# A nanobody against an AraC family ligand binding domain-containing protein

The target is an AraC family ligand binding domain-containing protein from Lentilactobacillus kisonensis.

Target sequence: MEDHYISISCLPLPTFIQGGYAIFEPGENHPNRNDLQYFLLIFIVKGQLFISEDGENYTINANEMFILLPRHHHYSWKPTETQTEYYWVHFSITGKWVQAKEPVKVGSEIDIPTLHYFTPTVTMYLKKETVLYQ

Starting nanobody, numbered sequentially along the chain: QVQLQESGGGLVQPGGSLRLSCAASGRILSDDSGSWFRQAPGKEREFVAVAYGSGGNTFYADSVQGRFTVSRDDAKNTVYLQMNSLKPEDTAVYYCAIMRWLPGDDYERYWGQGTQVTVSS

The predicted pose of the binder on its target:
């Protein structure tokens, strides 16, 4: 899979909506959605998830973190084959963001009253899929 | 709250067929998944078959592929498992399950009481 970046302006700050932990038996799957208004972060602790986004199939393994985009179509392209456990987080970005093959600066300078100077907003760069080394 | 009750189990000879039914006390929603698991004595419960959502795909464990067929009739709030070419290795208590999605990526899973299937001569 080619690496992609999700570049996010940190102003307004990303907002946590909800998080949880899922335990799937073999044969179970992630829900099919096409109008979720939030980003979905998944971190696999055990097993695998098989998720498609906009027709592109991904296999997400243990120790991997993966990010699904708001209002894009995602579904399981096949069921889990073993007991699968993962954390999930829904978060909202109301500011600027973009997904691209390269990091893209999306922050801008703003006036911060307590500093009396323009302070550049930070762009946060997240990889679509991240493998966590042990 | 959904309560599930399996029926249709029993004693059958090798090569025979059985049809299991799983009746829900409440409505089965179009996005619910309906599935079957089984547990033989002294073994862990294992996946058998699943029907995803109304009109959705079906998937089977390798051990039953080609012999078992899962289906659902949402108008009757019922999930079925047609078991053909039964083998002694299929002897187990069979459980129906419904998986229902909640807000976020949360979910509830409902289990039936189980029905015994015994395959022996």
């Amino acid at each position: 899979m080619e690496d992609h970046y999700i570049s996010i302006s940190c102003l307004p700050l990303p907002t946590f909506i909800q998080g949880g932990y899922a335990i799937f038996e073999p044969g179970e799957n992630h829900p099919n959605r096409n109008d979720l208004q939030y980003f979905l972060l998944i971190f696999i602790v055990k097993g695998q998830l098989f998720i498609s986004e906009d027709g592109e199939n991904y296999t997400i393994n243990a120790n991997e973190m993966f990010i699904l985009l708001p209002r894009h179509h995602h579904y399981s392209w096949k069921p889990t084959e073993t007991q699968t456990e993962y954390y999930w987080v829904h978060f909202s970005i109301t500011g600027k963001w973009v997904q691209a093959k390269e990091p893209v600066k999306v922050g801008s300078e703003i006036d911060i009253p307590t500093l009396h100077y323009f302070t550049p907003t930070v762009t946060m760069y997240l990889k679509k899929e991240t493998v966590l080394y042990q | 709250q959904v309560q599930l009750q399996e029926s249709g189990g029993g004693l059958v000879q090798p090569g025979g067929s059985l049809r299991l039914s799983c009746a829900a006390s409440g409505r089965i929603l179009s996005d619910d998944s309906g599935s079957w698991f089984r547990q033989a004595p002294g073994k862990e419960r294992e996946f058998v078959a699943v029907a995803y959502g109304s009109g959705g795909n079906t998937f089977y464990a390798d051990s039953v592929q080609g012999r078992f067929t899962v289906s659902r009739d949402d108008a009757k709030n019922t999930v079925y498992l047609q078991m053909n070419s039964l083998k002694p290795e299929d002897t187990a208590v069979y459980y129906c399950a419904i998986m229902r999605w909640l807000p976020g990526d949360d979910y509830e899973r409902y289990w039936g009481q189980g029905t015994q299937v015994t395959v022996s001569s």

All structures and effects reported here come from computational prediction rather than measurement.

## Phe59 to Ile and Gly104 to Gln

In the starting binder, Phe59 of CDR2 rests against target Lys78 and Pro79, while the backbone of Gly104 in CDR3 hydrogen-bonds to target Arg33. Our model estimates that changing them to Ile and Gln diminishes binding, so the start remains the running best.

Gln104 keeps the backbone bond and reaches target Gln18, Tyr38, Trp88 and His90, but Ile59 loses Lys78. Added contacts evidently need not help, although either change could be responsible.

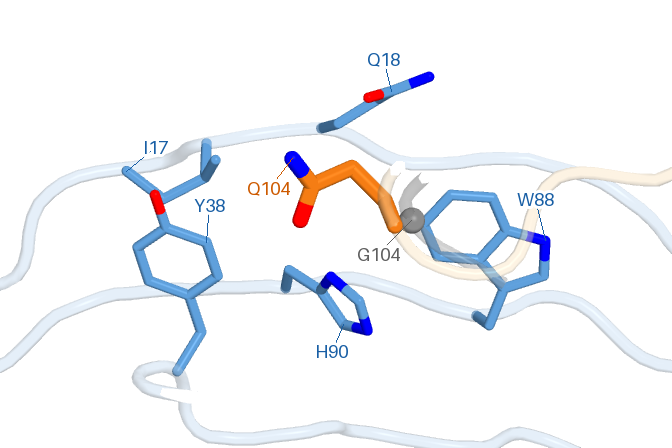
Gly104 to Gln, with the old residue in gray, the new in orange, and target residues including Gln18, Tyr38, Trp88 and His90 in blue. Each close-up shows one of several predicted models, with close polar atoms joined by dashes; the description keeps to bonds found in a majority of the models.

## Tyr107 to Met and Arg109 to His

Both original CDR3 residues hydrogen-bond to the backbone of target Ile23. Tyr107 also covers target Ala22 and Phe24, and Arg109 forms a salt bridge with target Glu28. For the Met107 and His109 variant, predicted binding deteriorates.

Met107 still lies along the target strand and His109 hydrogen-bonds to Glu28, but the backbone bonds and salt bridge disappear. Histidine, shorter and mostly neutral, is probably a poor substitute for arginine here.

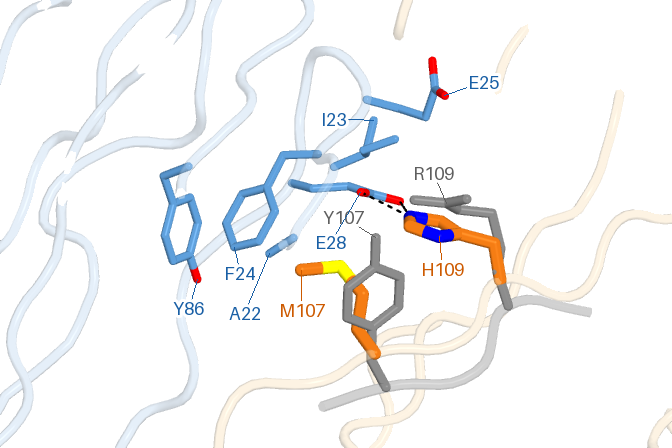
Tyr107 to Met and Arg109 to His, beside target Ala22, Ile23, Phe24 and Glu28.

## Pro103 to Leu and Tyr107 to Ile

Binder Pro103 only grazes target Gln18, whereas Tyr107 engages the target strand from Ala22 to Phe24. Swapping in Leu and Ile is predicted to leave a weaker binder.

Leu103 stays peripheral, Ile107 retains only Phe24, and binder Met99 loses its own contact with Phe24. A branched side chain may cover this strand less well than a flat ring, though removing proline could also loosen CDR3.

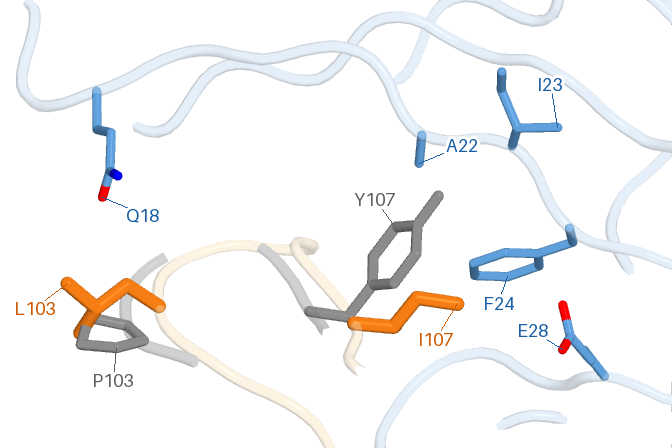
Pro103 to Leu and Tyr107 to Ile, with target Gln18, Ala22, Ile23 and Phe24.

## Phe59 to Ile and Asp105 to Asn

Binder Phe59 touches target Lys78 and Pro79. Asp105 in CDR3 forms a salt bridge with target Arg33, hydrogen-bonds to His30 and His90, and sits against Leu40 and Trp88. In the prediction, the Ile59 and Asn105 variant looks like a step backward.

Asn105 hydrogen-bonds to His30 and Arg33 but cannot form the salt bridge, and Ile59 again loses Lys78. Both the missing charge and the reduced packing may contribute.

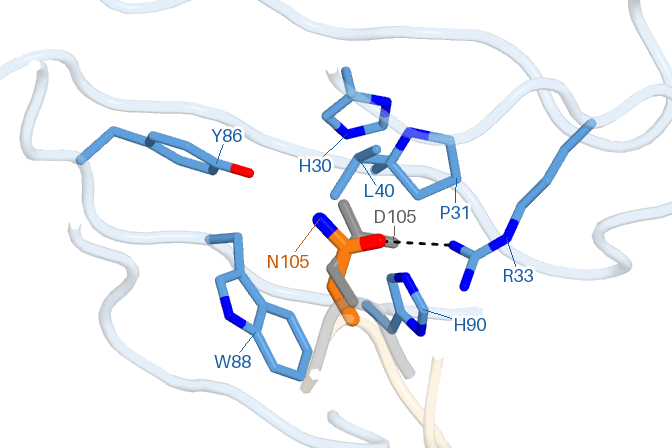
Asp105 to Asn among target His30, Arg33, Leu40, Trp88 and His90.

## Tyr107 to Phe

Binder Tyr107 lies on target Ala22 and Phe24 and hydrogen-bonds to the Ile23 backbone. Changing it to Phe, which removes only the hydroxyl, is expected to leave binding about as it is, and the change is not kept.

The ring holds its contacts while the hydrogen bond goes, suggesting that packing is what matters at this position.

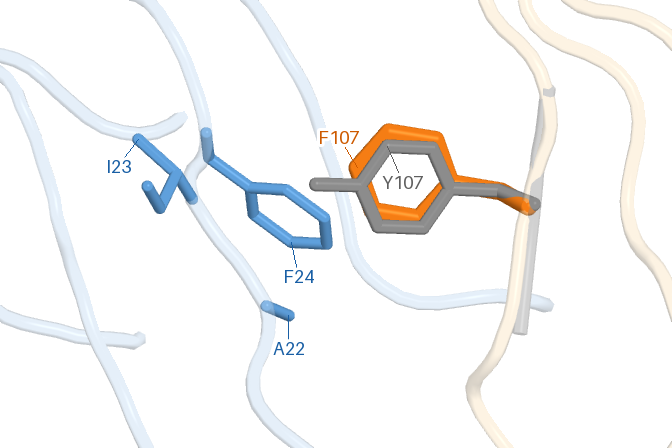
Tyr107 to Phe against target Ala22, Ile23 and Phe24.

## Gly104 to Lys and Tyr107 to Gly

This variant puts Lys at binder Gly104, whose backbone bonds to target Arg33, and strips away the Tyr107 side chain that covers target Ala22 and Phe24. Our model estimates that binding is greatly diminished.

The binder cannot be placed reliably, so there are no new contacts to interpret. Loss of the ring and a positive charge near Arg33 are both plausible causes.

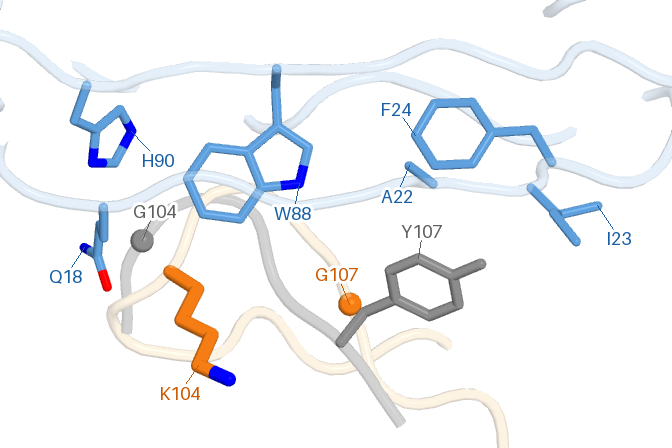
Gly104 to Lys and Tyr107 to Gly, with target Gln18, Ala22, Phe24, Trp88 and His90.

## Tyr52 to Arg

Tyr52 in CDR2 hydrogen-bonds to the backbone of target Gly27 and leans on Asn29. For the Arg52 variant, modelled binding deteriorates, leaving the start as the running best.

Arginine hydrogen-bonds to target Asn29 and the Ser76 backbone but gives up Gly27. Bonds made by a long, flexible side chain may not compensate for a ring anchored to this loop.

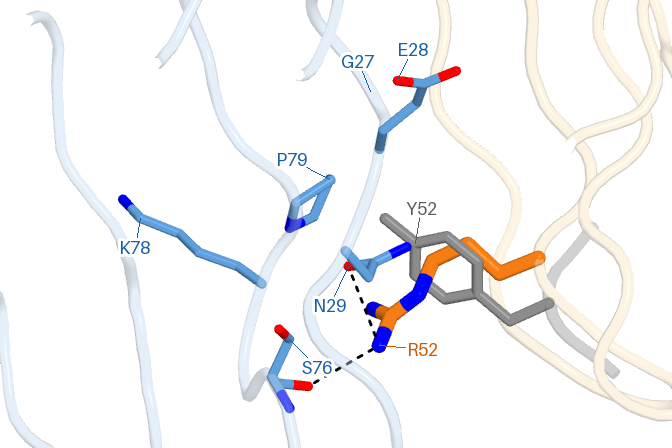
Tyr52 to Arg near target Gly27, Asn29 and Ser76.

## Ser33 to Thr and Tyr107 to Phe

Ser33 in CDR1 only brushes target Asn29, while binder Tyr107 meets target Ala22, Ile23 and Phe24. Swapping in Thr and Phe is predicted to give a stronger binder, and both changes enter the running best.

Phe107 packs as before, and Thr33 makes no lasting contact with the target. Since Phe107 alone is neutral, the gain appears to need Thr33, by itself or in combination. The contacts do not explain why.

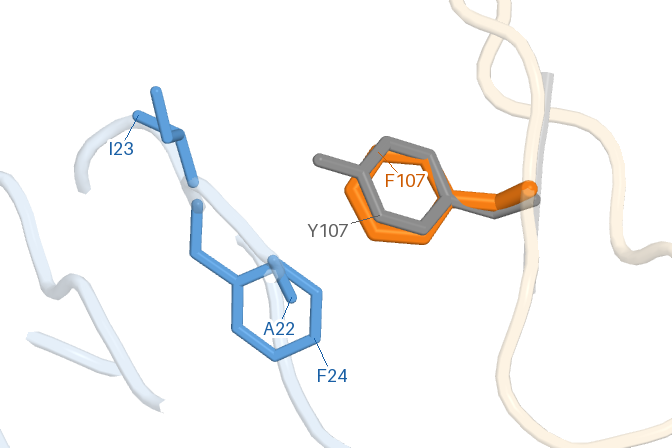
Tyr107 to Phe beside target Ala22, Ile23 and Phe24.

## Tyr52 to Leu and Asp106 to Pro

In the new running best, Tyr52 contacts target Gly27 and Asn29 and bonds to the Gly27 backbone, while Asp106 scarcely reaches target Trp88. The Leu52 and Pro106 variant looks like a large step backward in predicted binding.

Leu52 keeps only Asn29, and Pro106 settles against Trp88. As with arginine, losing the Gly27 bond may be costly, but proline could also distort CDR3 next to Asp105.

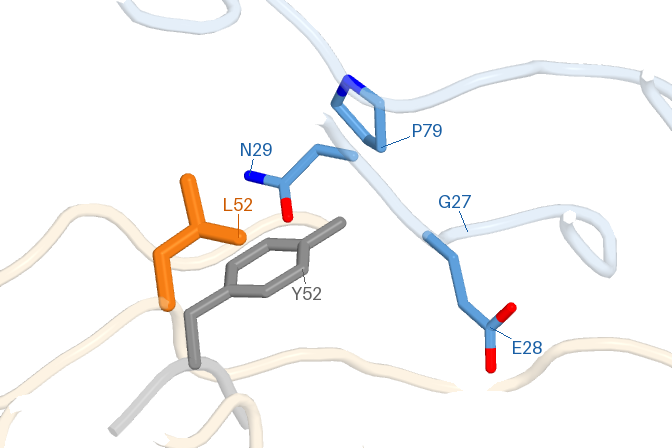
Tyr52 to Leu, with target Gly27, Glu28, Asn29 and Pro79.

## Tyr52 to His and Asn57 to Arg

Binder Tyr52 holds the target loop at Gly27 and Asn29, whereas Asn57, also in CDR2, has no consistent partner. Changing them to His and Arg is expected to improve binding, and both are carried forward.

His52 preserves the Gly27 backbone bond, adds a hydrogen bond to Asn29 and touches target Pro79. Arg57 bonds to the backbone of target Ser76 and Trp77. A compact polar ring seems suited to this loop, and arginine extends the interface, but their contributions cannot be separated.

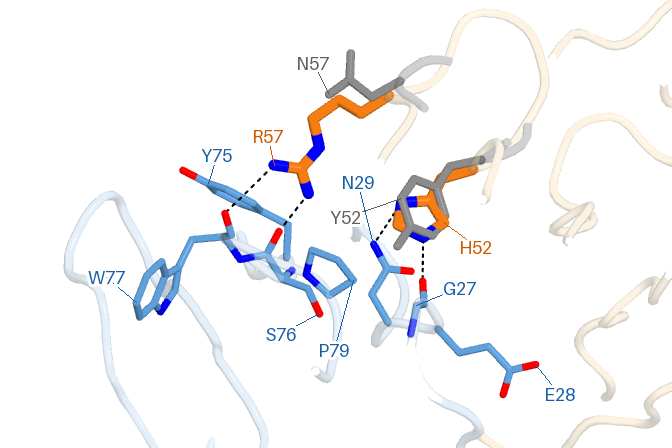
Tyr52 to His and Asn57 to Arg, with target Gly27, Asn29, Ser76, Trp77 and Pro79.

## Trp101 to Ile and Asp105 to Glu

Trp101 in CDR3 now spans target Phe24, His30 and Pro31, and binder Asp105 engages target His30, Arg33 and Trp88. Our model estimates that replacing them with Ile and Glu sharply diminishes binding.

Ile101 reaches only Pro31. Glu105 keeps the salt bridge and adds contacts with target Leu40 and His90, so the missing indole ring is the likelier cause, though this pair does not isolate it.

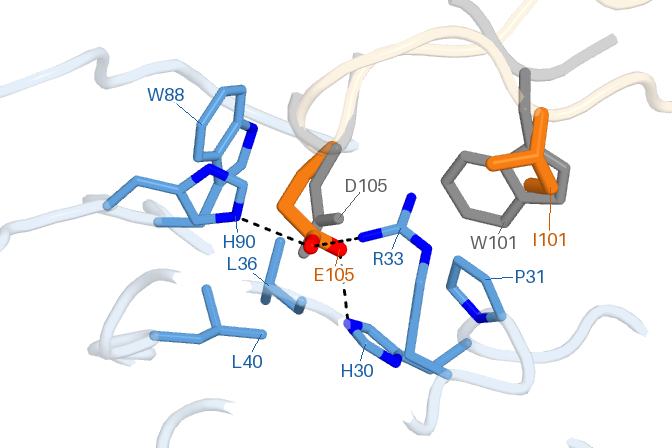
Trp101 to Ile and Asp105 to Glu, near target His30, Pro31, Arg33 and Trp88.

## Gly34 to Ala and Asp105 to Glu

Gly34 in CDR1 has no stable target contact, while binder Asp105 pairs with target Arg33 beside His30 and Trp88. For the Ala34 and Glu105 variant, predicted binding persists essentially unchanged, and neither change is kept.

Ala34 also finds no partner. Glu105 again retains the salt bridge and reaches target Leu40 and His90. The site apparently tolerates a longer acid, with no evident benefit from the extra contacts.

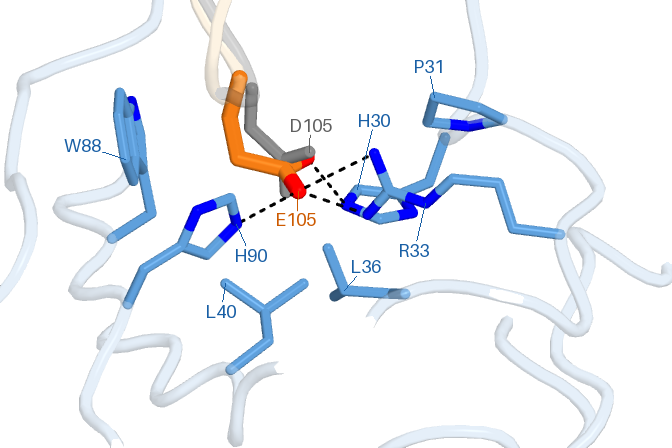
Asp105 to Glu among target His30, Arg33, Leu40, Trp88 and His90.

## Phe59 to Leu and Asp105 to Asn

In the running best, Phe59 rests on target Pro79 and Asp105 offsets the charge of target Arg33. Swapping in Leu and Asn is predicted to leave a much weaker binder.

Leu59 still touches Pro79, and Asn105 hydrogen-bonds to target His30, Arg33 and Trp88 without a salt bridge. Neutral bonds may not replace the charge pair, although both Asn105 variants also remove the ring at binder position 59.

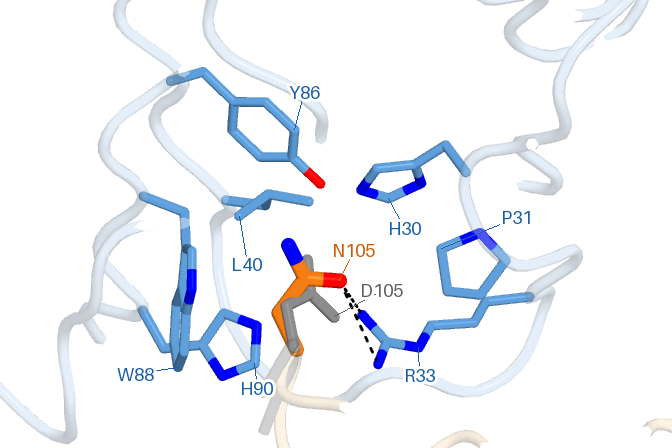
Asp105 to Asn, with target His30, Arg33, Leu40 and Trp88.

## Phe59 to Trp

Here binder Phe59, lying on target Pro79, is changed alone to Trp. The variant looks like an improvement in computed binding and becomes the running best.

Trp59 covers target Lys78 as well as Pro79, although binder Arg57 loses its bond to target Trp77. The broader ring probably fits better across the proline and the aliphatic part of the lysine, consistent with the poorer showing of variants carrying Ile or Leu here.

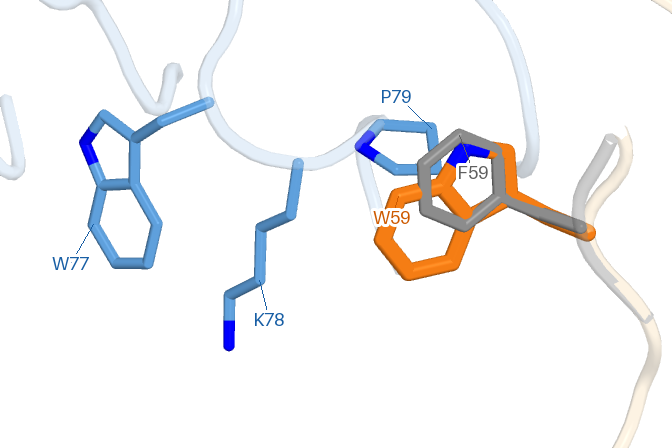
Phe59 to Trp beside target Trp77, Lys78 and Pro79.

## Trp101 to Ile

Binder Trp101 now bridges target Phe24 and Pro31. Changing it to Ile is expected to weaken binding greatly.

Ile101 keeps Pro31 but loses Phe24, and binder Asp106 loses its contact with target Trp88. This single change isolates the importance of Trp101, whose indole probably spans a gap that isoleucine is too small to fill.

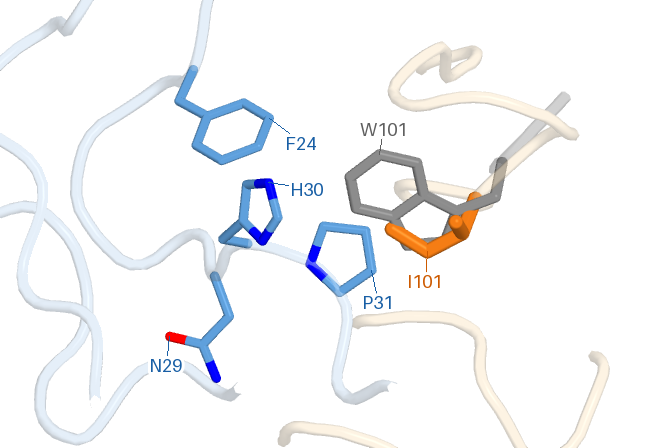
Trp101 to Ile, with target Phe24, Asn29, His30 and Pro31.

## Trp101 to Ile and Asp105 to Glu, with Trp59 present

In the running best, Trp101 contacts target Phe24 and Pro31, and Asp105 contacts target Arg33, Trp88 and His90. Our model estimates that introducing Ile and Glu greatly diminishes binding in this background too.

Glu105 adds target His30 and Leu40, but Ile101 again misses Phe24. Extra contacts around the acid apparently cannot make up for the lost tryptophan.

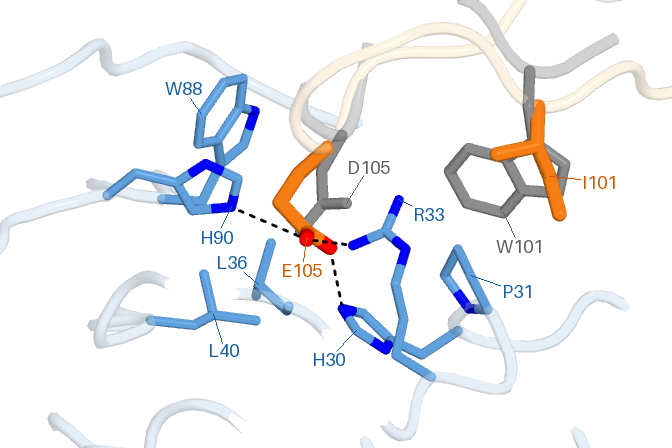
Trp101 to Ile and Asp105 to Glu, with target His30, Pro31, Arg33, Leu40 and His90.

## The final design and what the target favors

The best design overall carries Ser33 to Thr, Tyr52 to His, Asn57 to Arg, Phe59 to Trp and Tyr107 to Phe. It is predicted to bind far better than the start, with a confidently modelled interface.

Final sequence: QVQLQESGGGLVQPGGSLRLSCAASGRILSDDTGSWFRQAPGKEREFVAVAHGSGGRTWYADSVQGRFTVSRDDAKNTVYLQMNSLKPEDTAVYYCAIMRWLPGDDFERYWGQGTQVTVSS

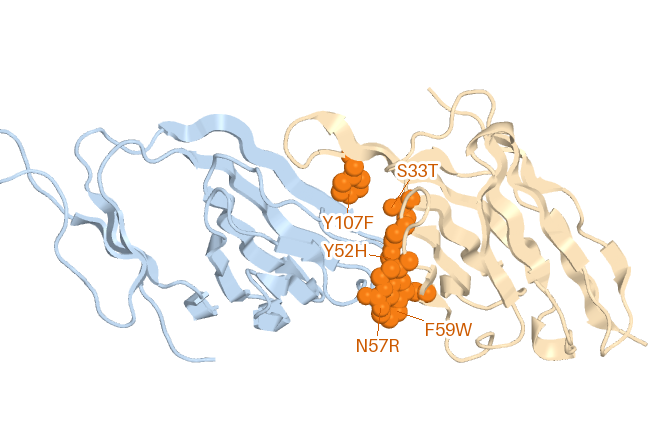
The final complex, with the target in pale blue, the binder in pale orange, and side chains that differ from the start as orange spheres.

In CDR3, the predictions favor aromatic rings around target Phe24: tryptophan at binder position 101, and Phe or Tyr at 107, where the hydroxyl is dispensable. They also appear to favor complementary charges, with an acid at 105 facing target Arg33 and arginine at 109 facing target Glu28, although that evidence comes from paired changes.

In CDR2, they favor tryptophan at 59 over target Lys78 and Pro79, and a ring at 52 that can hydrogen-bond to the target Gly27 backbone, with His52 alongside Arg57 faring best. Binder Thr33 is favored in the company of Phe107, for reasons that remain unclear. Framework residues Phe37, Arg45, Phe47 and Trp111 line the target loop from Glu25 to Gly27, but their preferences are untested.

The clearest changes to avoid are Ile at 101 and Arg at 52, each predicted to weaken binding on its own. Variants that remove the ring at 52, 59 or 107, or neutralize 105, are consistently disfavored, even when they gain contacts elsewhere.